Designing an antibody against a Mur ligase domain-containing protein from Desulfosarcina

Target sequence: MYLKKYHIHFVGIGGIGMSGIAELLLNLGYRVSGSDVKASDITVNLARLGGIIHIGHRAEQIVDADVVVVSSAIDRQNPEVSAARQAAIPVIPRAEM

Starting antibody Fv, with heavy (HC) and light (LC) chains each numbered sequentially: VH: QVQLVQSGAEVKKPGSSVKVSCKASGGTFSNDYISWVRQAPGQGLEWMGWINPSDGATNYAQKFQGRVIITADESSNTAYMELNSLKSEDTAVYYCAKWSIDFDYSGSGQITWFLDIWGQGTMVTVSS VL: DIVLTQTPLSLPVSLGDQASISCRSSQSLLYSNANNNLHWYLQKPGQSPKLLIYKVSNRASGVPDRFSGSGSGTDFTLKISRVEAEDLGVYFCSQAGRLLPTTFGAGTKLELK

All structures and binding effects here are computed predictions, not measurements.

1. What happens when HC Asn31 to Ser is combined with LC Asn36 to Thr? Prediction: The pair is expected to hurt binding relative to the starting design. HC Asn31, in CDR-H1, rests against target Pro93, while LC Asn36, in CDR-L1, makes no consistent contact. The variant cannot be placed confidently on the target. Serine may be too short to reach the proline, but either edit could be responsible.

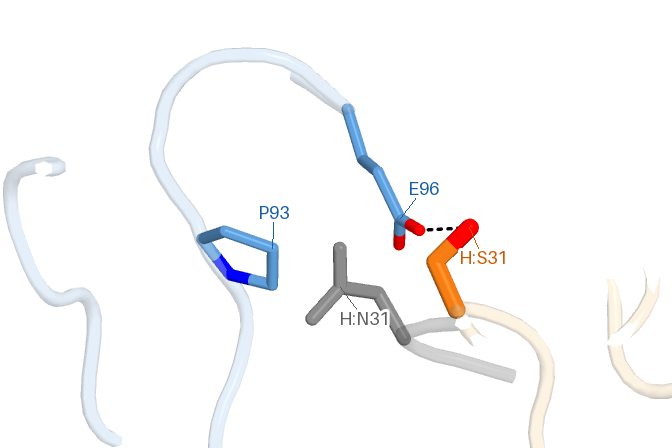
HC Asn31 to Ser near target Pro93 and Glu96, with the old side chain gray, the new one orange and the target's residues blue. Each close-up shows one of several predicted models, with close polar atoms joined by dashes; the description keeps to bonds found in a majority of the models.

2. How does the starting design respond to LC Leu29 to Arg with LC Pro101 to Leu? Prediction: These edits are expected to help greatly, and both carry forward. Neither original residue touches the target consistently. The longer LC Arg29, in CDR-L1, now reaches target Leu3, while LC Leu101, in CDR-L3, still has no regular partner. Nearby, LC Tyr31 gains packing against target Asp66, and LC Ser32 meets target Leu3 and forms a backbone hydrogen bond with target Lys4. CDR-L1 seems to settle more closely against the target's N-terminal loop, though the credit cannot be divided between the edits.

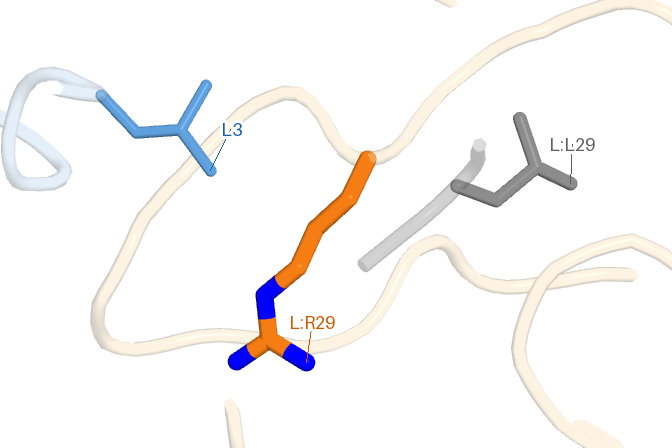
LC Leu29 to Arg beside target Leu3.

3. What does LC Leu100 to Phe do? Prediction: It is expected to hurt badly. The leucine, in CDR-L3, lies against target Pro90, and with phenylalanine no reliable binding arrangement emerges. Both side chains are hydrophobic, so shape is the likely issue: a larger, rigid ring may not fit where a branched chain does.

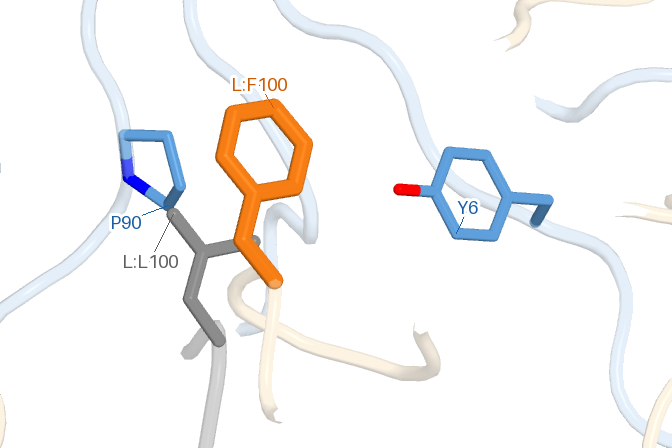
LC Leu100 to Phe near target Tyr6 and Pro90.

4. What follows from HC Asp55 to Gly together with LC Arg29 to His? Prediction: The combination is expected to hurt substantially. HC Asp55, in CDR-H2, sits against Arg85 on a target helix, and LC Arg29 touches target Leu3. The variant's position on the target is uncertain. Glycine removes a negative side chain next to a positive one, and histidine has less reach than arginine, so either could contribute.

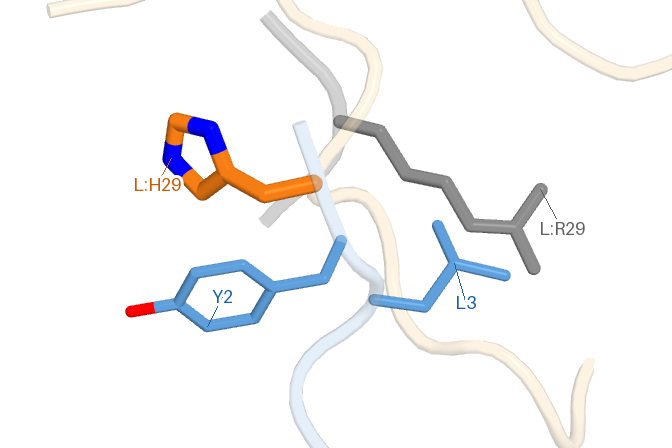
LC Arg29 to His beside target Tyr2 and Leu3.

5. How do HC Gln110 to Ile and LC Arg98 to Leu fare together? Prediction: They are expected to hurt a great deal. HC Gln110, in CDR-H3, contacts target Tyr6 and hydrogen-bonds through its backbone to target Tyr30. LC Arg98, in CDR-L3, forms a salt bridge with target Asp66 and a hydrogen bond to the backbone of target Ala65, although it lies near the positive target Lys4. The variant yields no dependable complex. Leucine can make neither of arginine's polar bonds, a plausible cause, but the isoleucine may also matter.

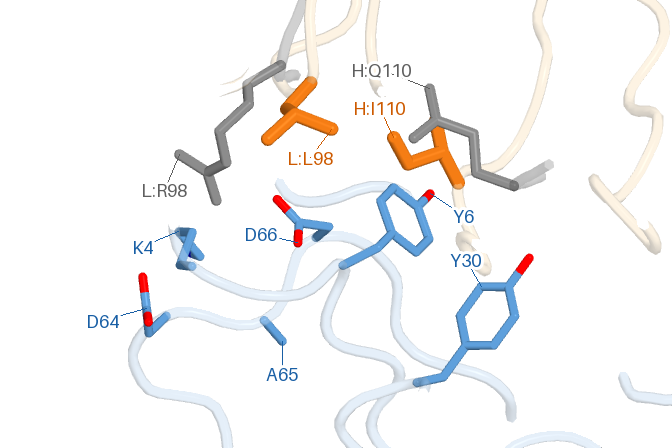
LC Arg98 to Leu and HC Gln110 to Ile, overlaid on the earlier complex, with target Lys4, Tyr6, Tyr30, Ala65 and Asp66.

6. What is the effect of HC Tyr105 to Phe plus LC Asn33 to Asp? Prediction: This pairing is expected to hurt severely. HC Tyr105, in CDR-H3, leans on target Leu24 and hydrogen-bonds to the backbone of target Met97. LC Asn33, in CDR-L1, touches target Lys5 and hydrogen-bonds to the backbone at target Tyr6 and Gly29. Both edits preserve shape but remove a hydrogen-bond donor, which may be why the variant finds no convincing fit.

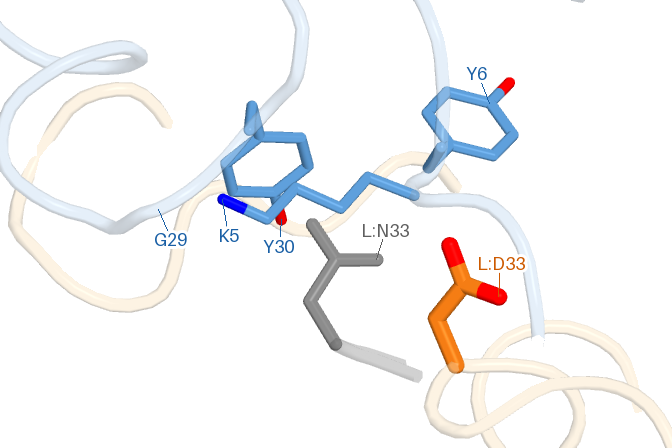
LC Asn33 to Asp, overlaid on the earlier complex, with target Lys5, Tyr6, Gly29 and Tyr30.

7. Where does LC Tyr31 to Leu lead? Prediction: The edit is expected to hurt considerably. This CDR-L1 tyrosine lies against target Lys4, Tyr6 and Asp66, and also hydrogen-bonds to that aspartate. With leucine, the complex is no longer modelled with confidence. The site probably benefits from both a broad ring and a polar tip, and leucine has neither.

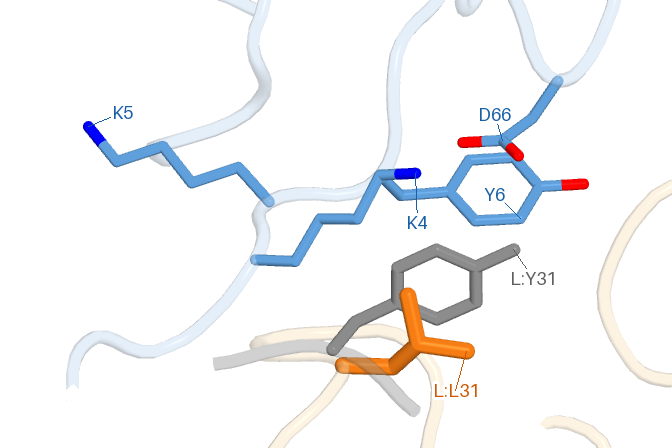
LC Tyr31 to Leu among target Lys4, Lys5, Tyr6 and Asp66.

8. What about HC Ile101 to His with HC Tyr105 to Leu, both in CDR-H3? Prediction: Together they are expected to hurt. HC His101 keeps the isoleucine's contact with target Glu96, adds a hydrogen bond to that residue's backbone and reaches target Ile92. HC Leu105 still touches target Leu24 but loses the hydrogen bond to target Met97. Giving up the tyrosine may outweigh the histidine's gains, or histidine may be too polar for its surroundings. New contacts alone do not guarantee a better design.

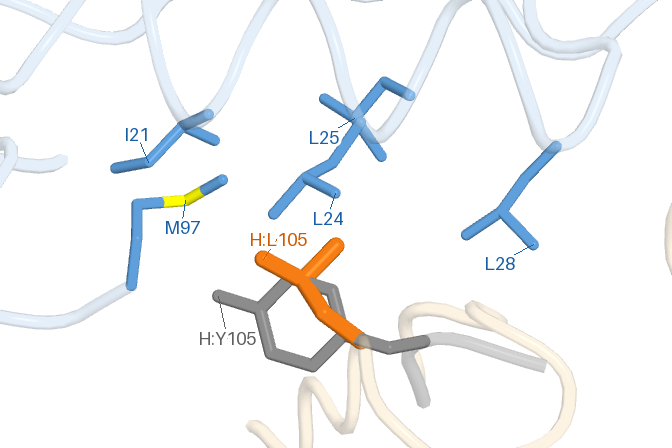
HC Tyr105 to Leu near target Ile21, Leu24, Leu25, Leu28 and Met97.

9. What does HC Asp55 to Asn do by itself? Prediction: It is expected to hurt markedly. Aspartate lies against target Arg85, whereas the asparagine variant has no trustworthy placement. The side chains are almost the same size, which suggests that the negative charge matters, even though the modelled contact is not a salt bridge. The glycine in trial 4 also lacks that charge.

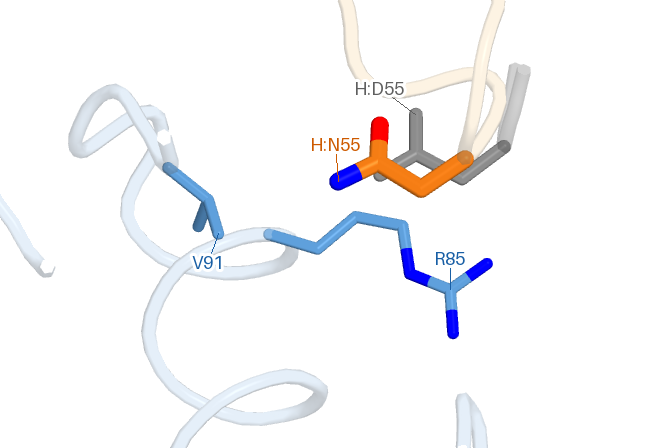
HC Asp55 to Asn near target Arg85 and Val91.

10. How does CDR-H3 respond to HC Ser106 to Glu and HC Gly109 to Ala? Prediction: The two are expected to hurt heavily. HC Ser106 only grazes target Leu28, while the backbone of HC Gly109 hydrogen-bonds to target Tyr30. After the edits, how the antibody sits is unclear. Glutamate brings charge toward a hydrophobic residue, and alanine may restrict a backbone shape that glycine allows.

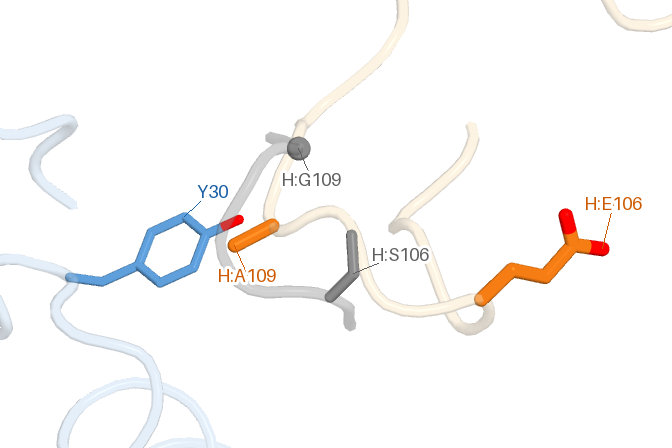
HC Gly109 to Ala and HC Ser106 to Glu, overlaid on the earlier complex, with target Tyr30.

11. What results from HC Gly109 to Ser alongside HC Trp113 to Ile? Prediction: These edits are expected to hurt sharply. HC Gly109 supplies the backbone bond to target Tyr30, and HC Trp113, also in CDR-H3, covers target Pro90 and Ile92. No well-defined complex is obtained. Isoleucine offers much less surface than tryptophan, and serine, like alanine, may strain the loop. Neither trial isolates the glycine's role.

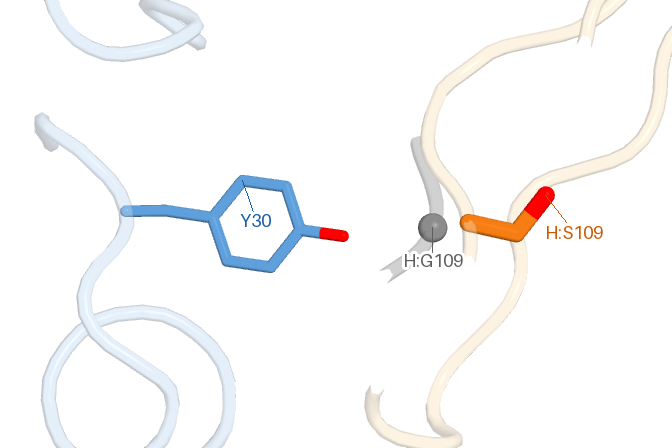
HC Gly109 to Ser, overlaid on the earlier complex, with target Tyr30.

12. What happens with LC Arg98 to Tyr alone? Prediction: The edit is expected to hurt greatly. Arginine bonds to target Asp66 and the backbone of target Ala65, and the tyrosine variant cannot be positioned reliably. Tyrosine, like leucine in trial 5, is uncharged, so the salt bridge appears to be worth more than any relief from repulsion by target Lys4.

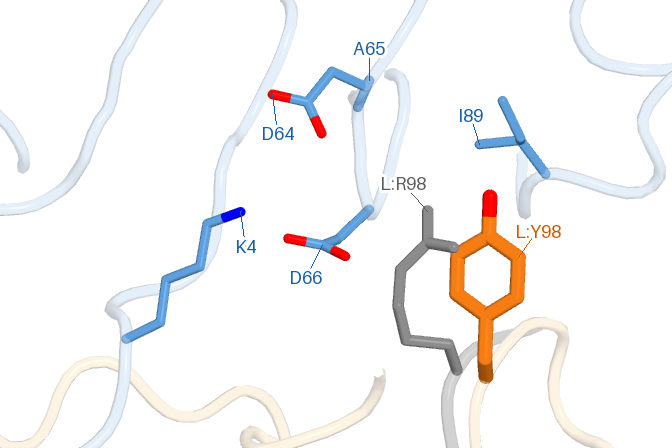
LC Arg98 to Tyr near target Lys4, Asp64, Ala65, Asp66 and Ile89.

13. How does LC Asn33 to Trp fare? Prediction: It is expected to hurt badly. Asparagine's small amide reaches the backbone at target Tyr6 and Gly29, while tryptophan leaves the binding arrangement unresolved. A bulky ring probably cannot reproduce those bonds. Together with the aspartate variant, this suggests that both size and hydrogen-bonding pattern count here.

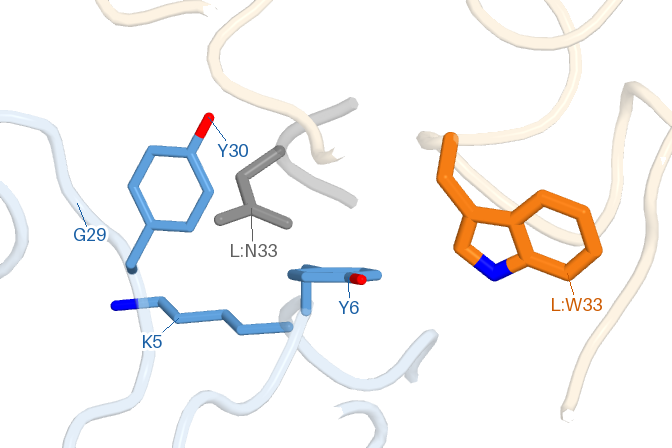
LC Asn33 to Trp, overlaid on the earlier complex, with target Lys5, Tyr6, Gly29 and Tyr30.

14. What if HC Asp104 to His accompanies LC Arg98 to Tyr? Prediction: The pair is expected to hurt substantially. HC Asp104, in CDR-H3, has no lasting target contact, and the variant again lacks a credible fit. The tyrosine edit, which removes the salt bridge to target Asp66, does as much alone, so this trial shows little about histidine except that it offers no rescue.

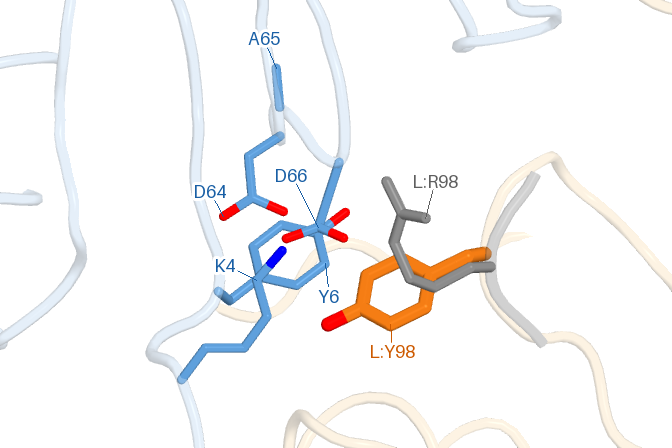
LC Arg98 to Tyr, overlaid on the earlier complex, with target Lys4, Tyr6, Ala65 and Asp66.

15. What comes of HC Tyr33 to Trp with LC Leu30 to Ile? Prediction: The combination is expected to hurt severely. HC Tyr33, in CDR-H1, rests on target Pro90 and hydrogen-bonds to the backbone of target Val91. LC Leu30, in CDR-L1, just brushes target Leu3 and Lys4. The variant's placement is doubtful. Tryptophan is larger and lacks the hydroxyl, making it the likelier cause, though isoleucine could also disturb its own loop.

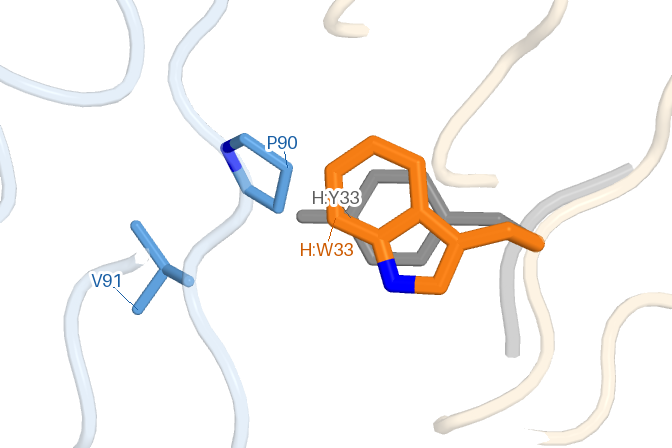
HC Tyr33 to Trp beside target Pro90 and Val91.

16. How do HC Asn31 to Leu and HC Ile111 to His affect the design? Prediction: They are expected to hurt a great deal. HC Asn31 contacts target Pro93, and HC Ile111, in CDR-H3, meets Val67 on a target strand. No confident complex results. Histidine may be too polar for that hydrophobic spot, while leucine, like the serine in trial 1, removes the amide at HC position 31. Their effects cannot be separated.

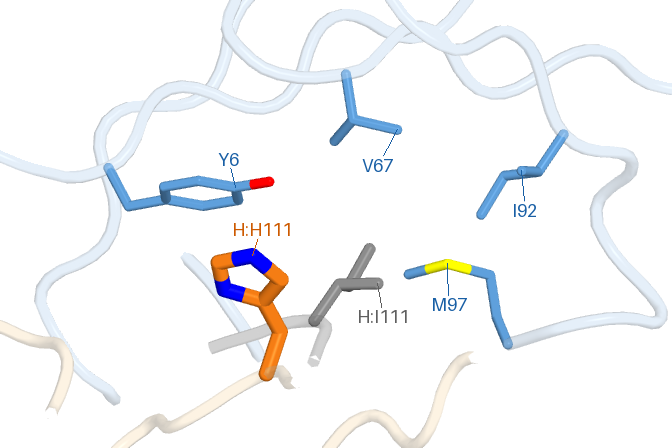
HC Ile111 to His among target Tyr6, Val67, Ile92 and Met97.

17. What does HC Trp99 to Tyr do? Prediction: It is expected to help greatly, and it joins the best design so far. Neither residue at this CDR-H3 position touches the target consistently, but nearby HC Ile101 gains a contact with target Ile92. The smaller ring may let the loop settle into a better shape, although the contacts do not fully explain so large a gain.

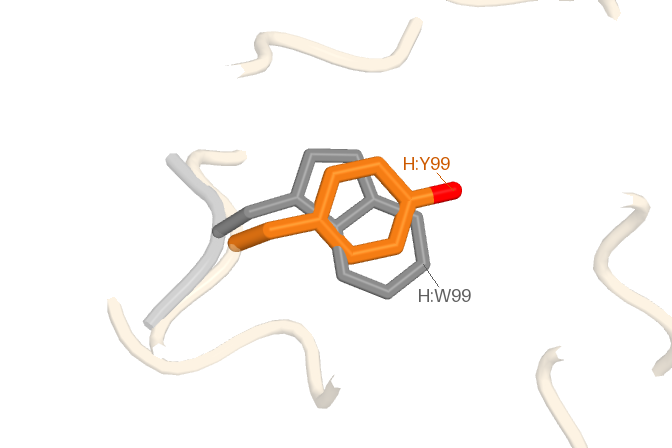
HC Trp99 to Tyr, with no target residue close enough to draw.

18. What follows from HC Thr58 to Ile and HC Thr112 to Val? Prediction: Compared with the best design so far, these edits are expected to help, and both are kept. HC position 58, in CDR-H2, skims target Ala88 before and after, and HC position 112, in CDR-H3, remains without a steady contact. Elsewhere, HC Phe103 gains target Tyr30, HC Tyr105 gains target Ile21, and HC Asn31 trades its contact with target Pro93 for a hydrogen bond to the backbone of target Val91. Both edits keep threonine's branching while removing its hydroxyl, and one or both may subtly reposition the loops.

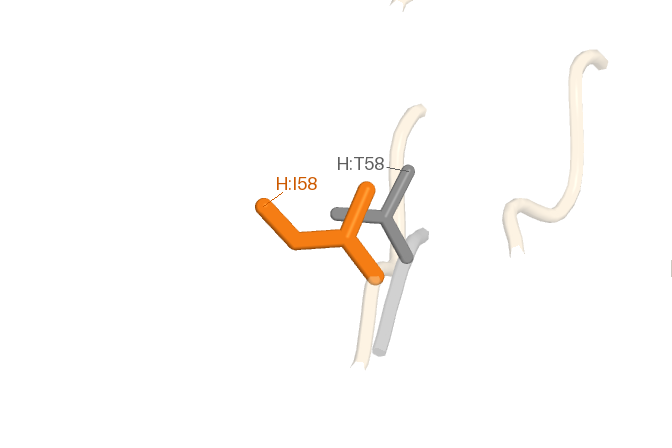
HC Thr58 to Ile, with no target residue close enough to draw.

The best design overall comes from trial 18 and carries LC Leu29 to Arg, LC Pro101 to Leu, HC Trp99 to Tyr, HC Thr58 to Ile and HC Thr112 to Val. Its interface is modelled with confidence, and it is predicted to bind far better than the starting design.

Final sequence: VH: QVQLVQSGAEVKKPGSSVKVSCKASGGTFSNDYISWVRQAPGQGLEWMGWINPSDGAINYAQKFQGRVIITADESSNTAYMELNSLKSEDTAVYYCAKYSIDFDYSGSGQIVWFLDIWGQGTMVTVSS VL: DIVLTQTPLSLPVSLGDQASISCRSSQSRLYSNANNNLHWYLQKPGQSPKLLIYKVSNRASGVPDRFSGSGSGTDFTLKISRVEAEDLGVYFCSQAGRLLLTTFGAGTKLELK

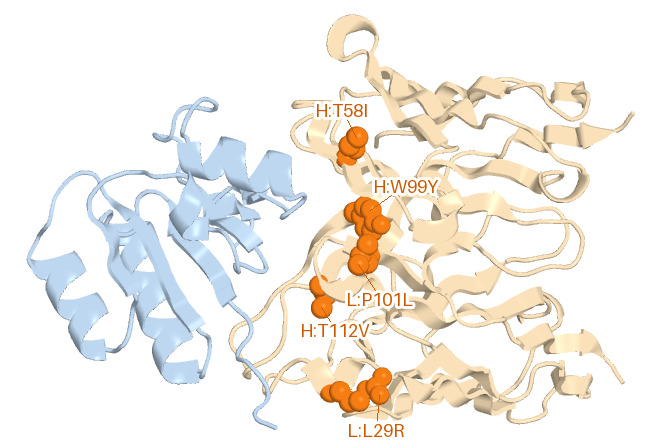
The whole final complex, with the target pale blue, the binder pale orange and the side chains that differ from the start as orange spheres.

What does this target want from a binder? Around its N-terminal loop and Asp66, the predictions favor precise polar partners: a positive arginine at LC 98, a ring with a hydroxyl at LC 31 and a small neutral amide at LC 33. Target Arg85 appears to prefer a negative neighbor, HC Asp55. Target Pro90 suits the branched LC Leu100, with HC Tyr33 and HC Trp113 alongside.

The modelled CDR-H3 supplies broad hydrophobic coverage. HC Phe103 and HC Tyr105 lie on the target helix spanning Ile21 to Leu28, HC Ile111 meets target Tyr6, Val67 and Met97, and HC Ile101 reaches target Ile92. HC Gly109 bonds to target Tyr30 through its backbone. The support for these heavy-chain residues comes from contacts and paired edits, so it is less direct.

The predictions argue against neutralizing LC Arg98 or HC Asp55, enlarging LC Asn33 or LC Leu100, and removing the ring of LC Tyr31. They favor keeping these contacts and adjusting the residues around them, since every retained edit falls at a position that previously had little or no contact with the target.